The starting design is an antibody Fv that sits against the helices of a tetratricopeptide repeat protein from fabids, possibly one domain of a larger protein.

Target: MLFQVDLLLGKAYSDWGHINDAVSVYDRLISSHPDDFRGYLAKGIILKENGKVGDAERMFIQARFFAPENAKALVDRFARQ

Starting design: VH: QVQLVQSGAEVKKPGSSVKVSCKASGGTISESAVSWVRQAPGQGLEWMGWIIPILEVENYAQKFQGRVIITADESSNTAYMELNSLKSEDTAVYYCAKGLDDNWYILIFFGDIALHIWGQGTMVTVSS VL: DIVLTQTPLSLPVSLGDQASISCRSSQSLLDSNGNTYLHWYLQKPGQSPKLLIYKVSNRASGVPDRFSGSGSGTDFTLKISRVEAEDLGVYFCSQTLQFFPITFGAGTKLELK

Backbone model:
Amino acid sequence: MLFQVDLLLGKAYSDWGHINDAVSVYDRLISSHPDDFRGYLAKGIILKENGKVGDAERMFIQARFFAPENAKALVDRFARQ
Amino acid sequence: QVQLVQSGAEVKKPGSSVKVSCKASGGTISESAVSWVRQAPGQGLEWMGWIIPILEVENYAQKFQGRVIITADESSNTAYMELNSLKSEDTAVYYCAKGLDDNWYILIFFGDIALHIWGQGTMVTVSS
Amino acid sequence: DIVLTQTPLSLPVSLGDQASISCRSSQSLLDSNGNTYLHWYLQKPGQSPKLLIYKVSNRASGVPDRFSGSGSGTDFTLKISRVEAEDLGVYFCSQTLQFFPITFGAGTKLELK
Repeated sequence: MLFQVDLLLGKAYSDWGHINDAVSVYDRLISSHPDDFRGYLAKGIILKENGKVGDAERMFIQARFFAPENAKALVDRFARQ
Repeated sequence: QVQLVQSGAEVKKPGSSVKVSCKASGGTISESAVSWVRQAPGQGLEWMGWIIPILEVENYAQKFQGRVIITADESSNTAYMELNSLKSEDTAVYYCAKGLDDNWYILIFFGDIALHIWGQGTMVTVSS
Repeated sequence: DIVLTQTPLSLPVSLGDQASISCRSSQSLLDSNGNTYLHWYLQKPGQSPKLLIYKVSNRASGVPDRFSGSGSGTDFTLKISRVEAEDLGVYFCSQTLQFFPITFGAGTKLELK
């Protein structure tokens, strides 16, 4: 599964308000790229925007763990705000 | 088309600081990554760091960590680079530059942060 | 940091020659999103750098088709099919692999023999 396709599809579902479908796409992205922080970050952002604060926090923890050093500040920005 | 216009040349003494401005027109910098790159006379290009203004997230090259502060003022559409504790080896032309992506989501997940647009450069001379 | 090694550092040419510049990366520049983040810039004397090629082979707006880029993984090439006087200057490769510090090659000076 192409990484870029799932990121675009997840964003499209999110923009349409189809949050469960967006989460499913990001879960597929995470499953296919489990070391890439971007899947966890994207899922965390959409979960937080939809009031799922605890689930979002778990995703941001995973995103931070896999993020390269120069990306950790980006993850932290979304985790705190 | 977006244009980046930088502040004028500066002459500084060792130990002082310099703050270079980079004003954008023809588009906003709020959701862009604005980079600063320097070039000492006769030398290559050296990336210093970037900022994504709307996110208030900065990234610095390790060499400059602790000496450089990159900021932005979204209301004036201007990015700034401040370099502290100047030394003679900091004598260089300082450039701001950015890519074409102007949406932070696209930028951080898909973006090409190649430097499509460059300011004219600001000569900073550090001499005693 | 990702090291980019350019060869040659100086490339003397006659107008009309084909020119070829190599850039080698210390690690793959292919991202899991399918993009390869290798770019080429030209800096003419007294000017800001100008982007020529981004993501290996895409010409930036206004760049003539005599410029072409190729390569994959760690090995990349910029070619100029017929050098013109306006092409003289220093060529830099650069990488922007996501969330690594941006780095540049040392440059290749394209100059008249």

All structures and binding changes here come from computer prediction, not from experiments. Numbering is sequential along each chain. Binder residues are marked heavy or light, and unmarked residues belong to the target.

CDR-H3 supplies a hydrophobic core. Heavy Phe109 lies against Leu7, Arg38, Leu41 and Ala42, flanked by heavy Trp104, heavy Ile108 and heavy Phe110, while heavy Tyr105 hydrogen-bonds to Tyr26. CDR-H2 meets Arg77 and Phe78, light Phe99 covers Phe37, Ala71 and Leu74, and light Asp31 pairs with Arg38.

What does heavy p.Asn59Asp + heavy p.Tyr105Glu do to the starting design?

Prediction: Predicted affinity falls, so the start remains the running best. Heavy Asp59 still hydrogen-bonds to Asn70. Heavy Glu105 gains a salt bridge to Lys11 but gives up the ring and the bond to Tyr26, possibly a poor trade, though either edit could be responsible.

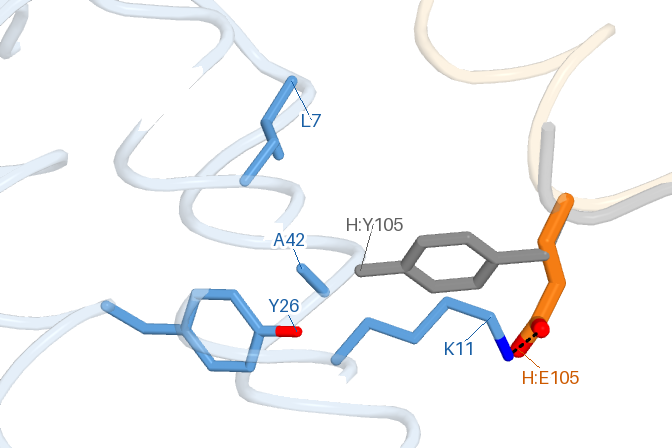
Heavy p.Tyr105Glu near Lys11 and Tyr26, with the old side chain gray, the new one orange and target residues blue. Throughout, dashed lines are the polar contacts of just the one model drawn; only those that persist from model to model count as bonds in the text.

How does heavy p.Leu55Lys fare in CDR-H2?

Prediction: Predicted affinity rises, and this candidate becomes the running best. The leucine rested on Phe78 and made a backbone hydrogen bond to Arg77. The lysine instead forms a salt bridge with Glu49 and a backbone bond to Gln81, while heavy Glu58 pairs with Arg77. These matched charges probably outweigh the lost packing.

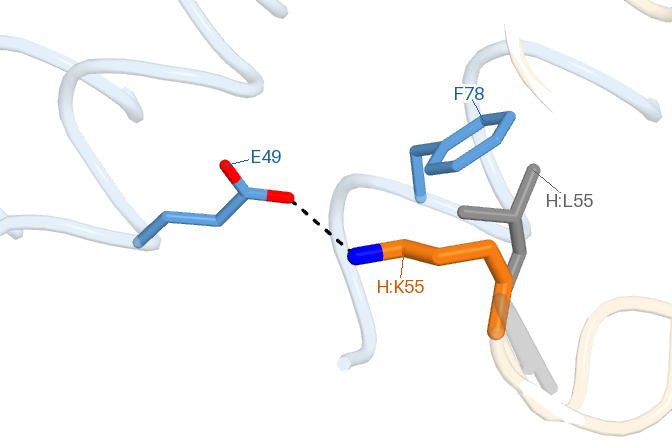
Heavy p.Leu55Lys with Glu49 and Phe78, the old binder laid onto the new pose.

With that lysine in place, what about heavy p.Asn59Asp alone?

Prediction: The edit is expected to hurt and is dropped. The asparagine has no stable contact in the running best. The aspartate forms a salt bridge with Arg77, but heavy Glu58 loses its own, suggesting that the neighbouring acids compete for one partner.

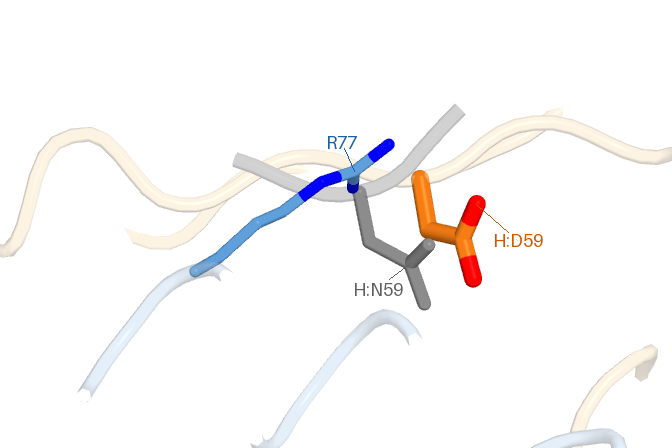
Heavy p.Asn59Asp beside Arg77.

What follows from heavy p.Tyr105Gln + heavy p.Phe110Thr?

Prediction: Predicted affinity decreases sharply, and neither edit is kept. Heavy Gln105 preserves the hydrogen bond to Tyr26 but leaves Leu7. Heavy Thr110 reaches only Gln4, where the phenylalanine also covered Leu7 and Leu8. Both edits remove rings from a leucine patch that smaller polar groups probably cover poorly.

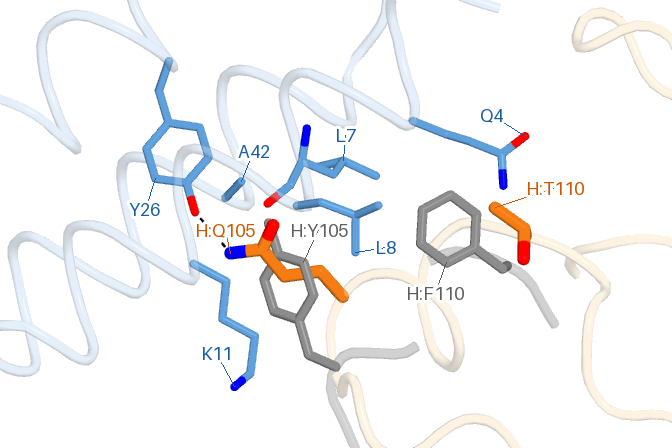
Heavy p.Tyr105Gln + heavy p.Phe110Thr with Gln4, Leu7, Leu8, Lys11 and Tyr26.

How does heavy p.Phe109Met + light p.Phe99Leu compare with the running best?

Prediction: The pair is predicted to be harmful and is set aside. Heavy Met109 retains most of the ring's partners but misses Ile45. Light Leu99 only grazes Phe37 and Leu74 and loses Arg38 and Ala71. Both replacements are hydrophobic, so size and shape seem to matter at one or both sites.

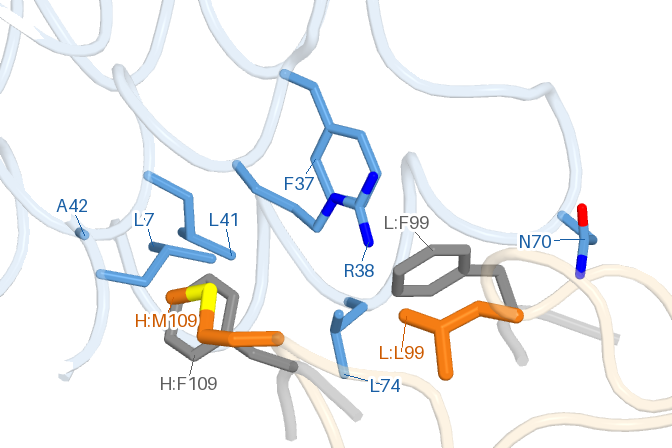
Heavy p.Phe109Met + light p.Phe99Leu among Leu7, Phe37, Arg38, Leu41 and Leu74.

What is the effect of heavy p.Ile113Phe + light p.Asn33Thr?

Prediction: Predicted affinity increases, and both edits join the running best. In CDR-L1, light Thr33 settles against Gln4, where the asparagine had no lasting contact. Heavy position 113 has no stable target contact before or after, so the contacts cannot explain any part it plays, and neither edit can take sole credit.

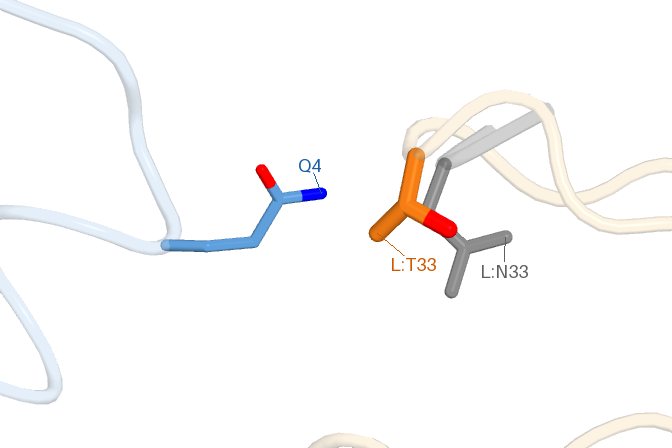
Light p.Asn33Thr beside Gln4.

What happens with heavy p.Tyr105His?

Prediction: Predicted affinity falls steeply, so the tyrosine stays. Histidine touches Leu7, Leu8 and Lys11 but loses the hydrogen bonds to Tyr26 and the Leu7 backbone, and heavy Phe109 slips off Ile45. The smaller, polar ring apparently offers too little hydrophobic packing to replace those bonds.

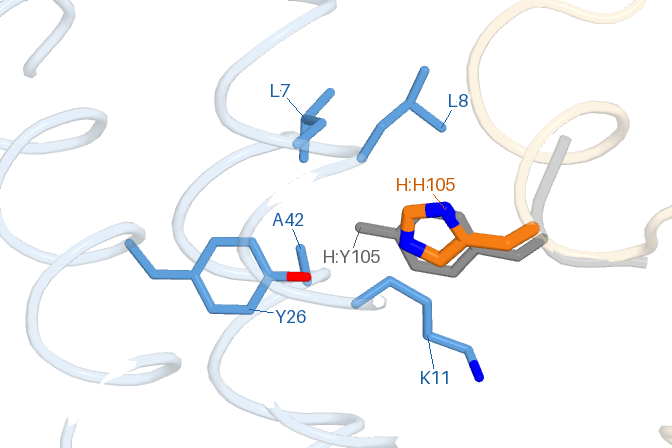
Heavy p.Tyr105His with Leu7, Leu8, Lys11 and Tyr26.

And heavy p.Glu56Pro + heavy p.Tyr105His?

Prediction: Together they are expected to hurt, and the running best stands. The histidine again lacks the tyrosine's hydrogen bonds. Heavy Pro56 keeps the backbone bond to Arg77 and adds one to Gln81, which may be why the loss is milder than with histidine alone.

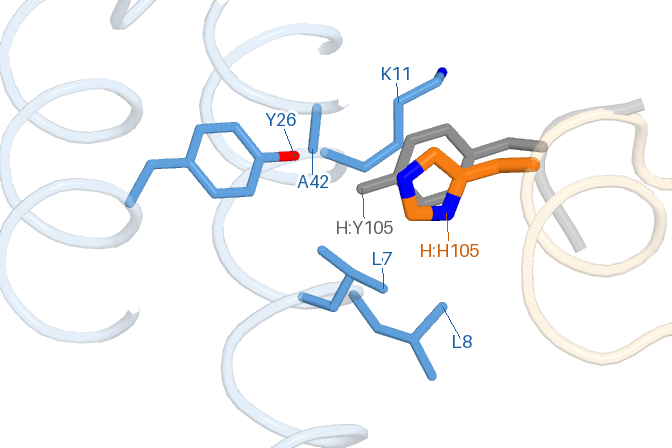
Heavy p.Tyr105His in this candidate, near Leu7, Lys11 and Tyr26.

Where does heavy p.Tyr105Phe + heavy p.Ile106Thr lead?

Prediction: The pair is predicted to be helpful and is carried forward. Heavy Phe105 gives up the tyrosine's hydrogen bonds but extends its packing from Leu7 and Lys11 to Leu8, Ala42 and Ile45. Heavy position 106 only brushes Leu8 either way. A fully nonpolar ring plausibly suits this pocket, although the edits are not tested separately.

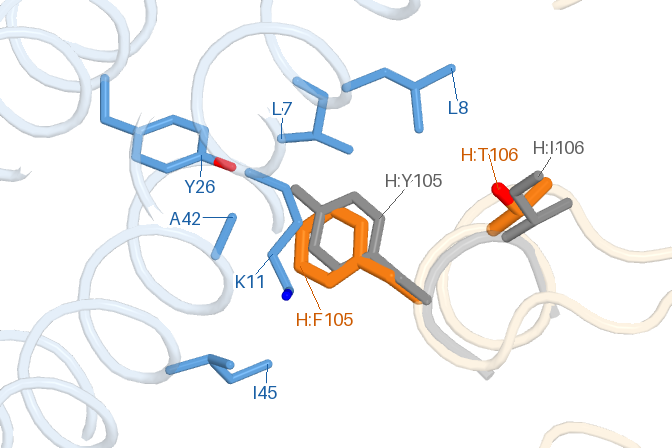
Heavy p.Tyr105Phe + heavy p.Ile106Thr with Leu7, Leu8, Lys11, Tyr26, Ala42 and Ile45.

What does light p.Ser32Val + light p.Phe99Leu do?

Prediction: Predicted affinity decreases, and both edits are discarded. Light Val32 trades a faint contact with Arg38 for packing against Phe3. Light Leu99 holds Phe37 and finds Pro68 but leaves Arg38, Ala71 and Leu74, and heavy Lys55 loses its salt bridge. Leucine may be too small to span the ring's patch.

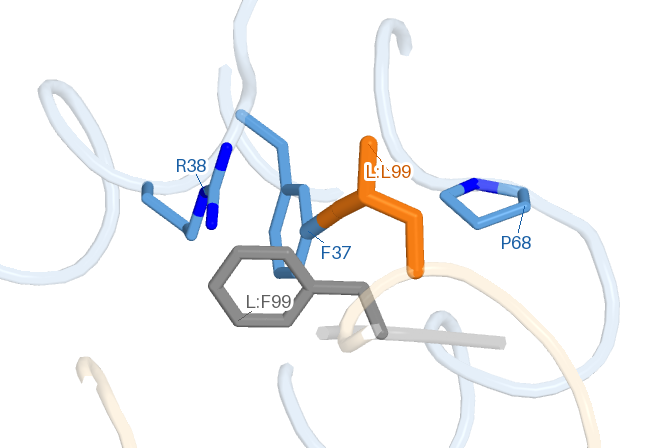
Light p.Phe99Leu with Phe37, Arg38 and Pro68, the old binder laid onto the new pose.

How does heavy p.Lys55Arg + heavy p.Ile108Asp turn out?

Prediction: These edits are expected to hurt badly and are not kept. The binder adopts a different pose, with heavy Arg55 pairing with Asp6 instead of Glu49 and lying near the like charge of Arg28. Heavy Asp108 finds no stable partner, whereas the isoleucine lay against Leu74 and Phe78. A charge facing that nonpolar surface could drive the move, though the arginine may contribute.

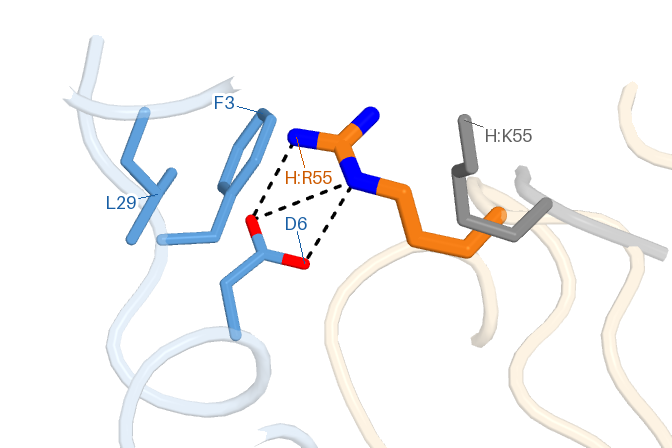
Heavy p.Lys55Arg with Phe3, Asp6 and Leu29, the old binder laid onto the new pose.

What comes of heavy p.Thr106Leu + light p.Phe99Asp?

Prediction: Predicted affinity falls a long way, leaving the running best unchanged. Heavy Leu106 sits more firmly on Leu8, but heavy Phe105 and heavy Phe110 both lose that residue. Light Asp99 merely skims Pro68, Asn70 and Leu74. A short, charged side chain is probably a poor substitute for a ring spanning Phe37, Arg38, Ala71 and Leu74.

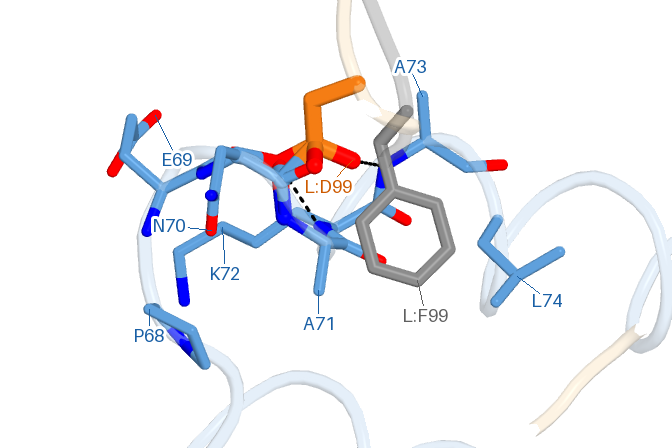
Light p.Phe99Asp beside Pro68 through Leu74, the old binder laid onto the new pose.

What if heavy p.Lys55Leu + heavy p.Phe105Tyr restores the original residues at those sites?

Prediction: The reversal is predicted to be harmful and is rejected. The pose shifts, and heavy Leu55 regains Phe78 at the cost of the Glu49 salt bridge. Heavy Tyr105 recovers its bond to Tyr26 but leaves Leu7, Leu8, Ala42 and Ile45. This agrees with the earlier gains without showing each site's share.

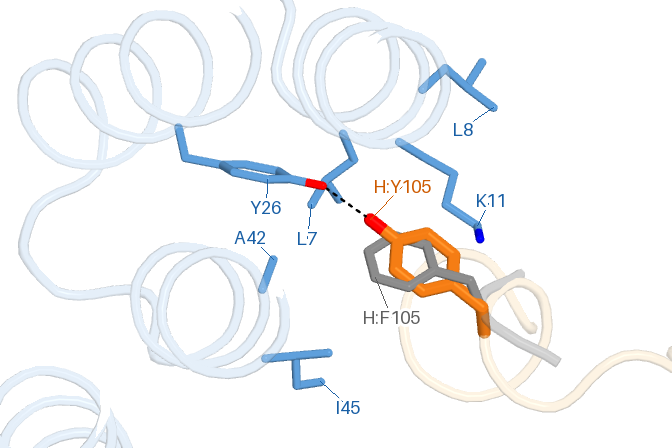
Heavy p.Phe105Tyr with Leu7, Leu8, Lys11, Tyr26, Ala42 and Ile45.

How does heavy p.Glu56Gln + heavy p.Phe109Tyr fare?

Prediction: The pair is predicted to be harmless but brings no clear gain, so the running best stays. Heavy Gln56 keeps the backbone bond to Arg77. Heavy Tyr109 hydrogen-bonds to the backbone of Arg38 and Ala42 while losing Leu41 and Ile45, so new bonds may roughly balance lost packing.

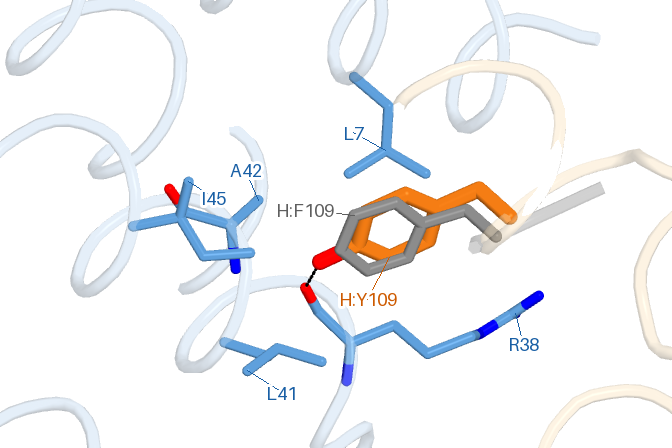
Heavy p.Phe109Tyr among Leu7, Arg38, Leu41, Ala42 and Ile45.

What is the result of heavy p.Phe109His + light p.Ser32Asn?

Prediction: Predicted affinity decreases greatly, and the candidate is dropped. Heavy His109 loses Leu41 and Ile45 as tyrosine does, but without the new hydrogen bonds, which may explain the difference. Light Asn32 stays at the fringe of Arg38, much like the serine, and heavy Lys55 parts from Glu49.

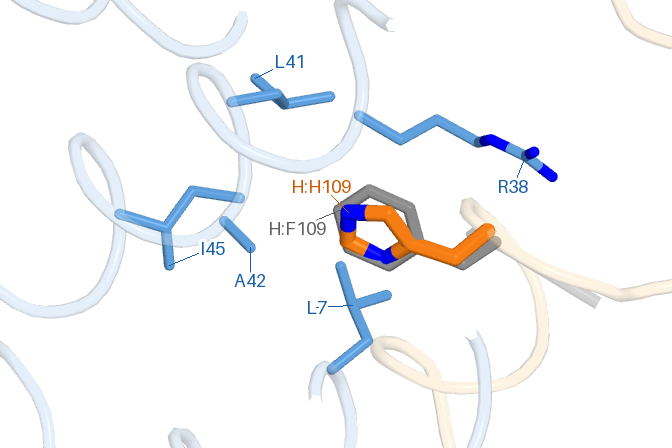
Heavy p.Phe109His among Leu7, Arg38, Leu41, Ala42 and Ile45.

What about heavy p.Phe109Ser + light p.Thr33Ala?

Prediction: The combination is expected to hurt severely and is not adopted. Heavy Ser109 makes a backbone bond to Arg38 but packs only against Leu7, probably leaving the ring's pocket underfilled. Light Ala33 swaps a glancing contact with Gln4 for packing against Phe3, and the Glu49 salt bridge is again lost.

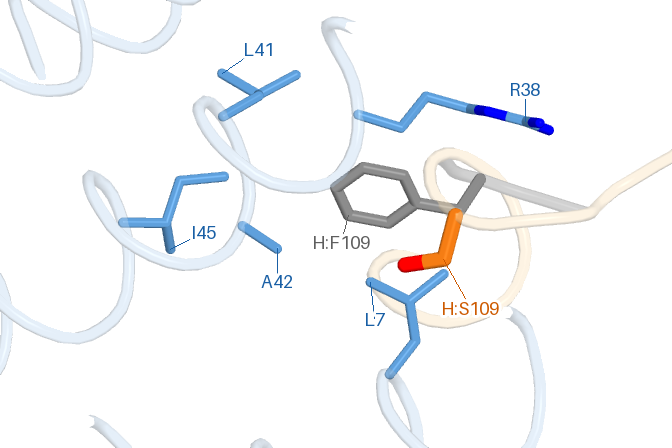
Heavy p.Phe109Ser among Leu7, Arg38, Leu41, Ala42 and Ile45.

The best design overall carries heavy p.Leu55Lys + heavy p.Tyr105Phe + heavy p.Ile106Thr + heavy p.Ile113Phe + light p.Asn33Thr. Its predicted affinity is far above that of the start, and its interface is modelled with confidence.

Final design: VH: QVQLVQSGAEVKKPGSSVKVSCKASGGTISESAVSWVRQAPGQGLEWMGWIIPIKEVENYAQKFQGRVIITADESSNTAYMELNSLKSEDTAVYYCAKGLDDNWFTLIFFGDFALHIWGQGTMVTVSS VL: DIVLTQTPLSLPVSLGDQASISCRSSQSLLDSTGNTYLHWYLQKPGQSPKLLIYKVSNRASGVPDRFSGSGSGTDFTLKISRVEAEDLGVYFCSQTLQFFPITFGAGTKLELK

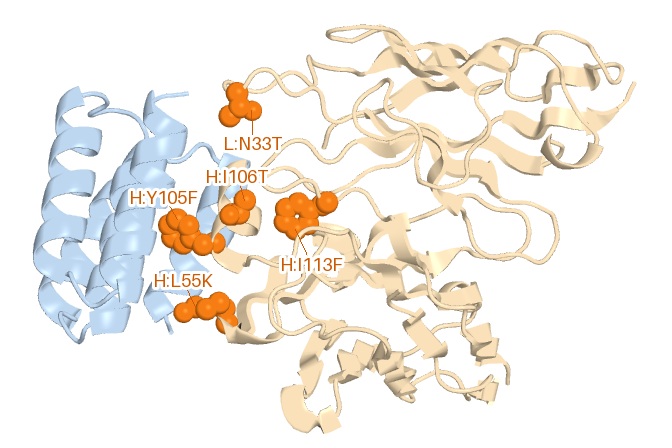
The whole final complex, with the target pale blue, the binder pale orange and side chains that differ from the start as orange spheres.

Against this target, the predictions favor a broad aromatic core with matched charges beside it. Phenylalanines at heavy 105, 109 and 110 cover the surface around Leu7, Leu8, Ala42 and Ile45, with tyrosine apparently tolerated at heavy 109. Heavy Trp104, heavy Ile108 and light Phe99 extend that nonpolar cover over Phe78, Leu74 and Phe37. In CDR-H2, the favored arrangement is a lysine at heavy 55 for Glu49, with heavy Glu58 left to pair with Arg77.

The predictions argue against a competing acid at heavy 59 and histidine at heavy 105. On the evidence of paired edits, they also disfavor replacing the core rings with smaller side chains, polar or not, and placing aspartate at heavy 108 or light 99. Within the core, a new hydrogen bond or salt bridge at best appears to break even with the packing it costs.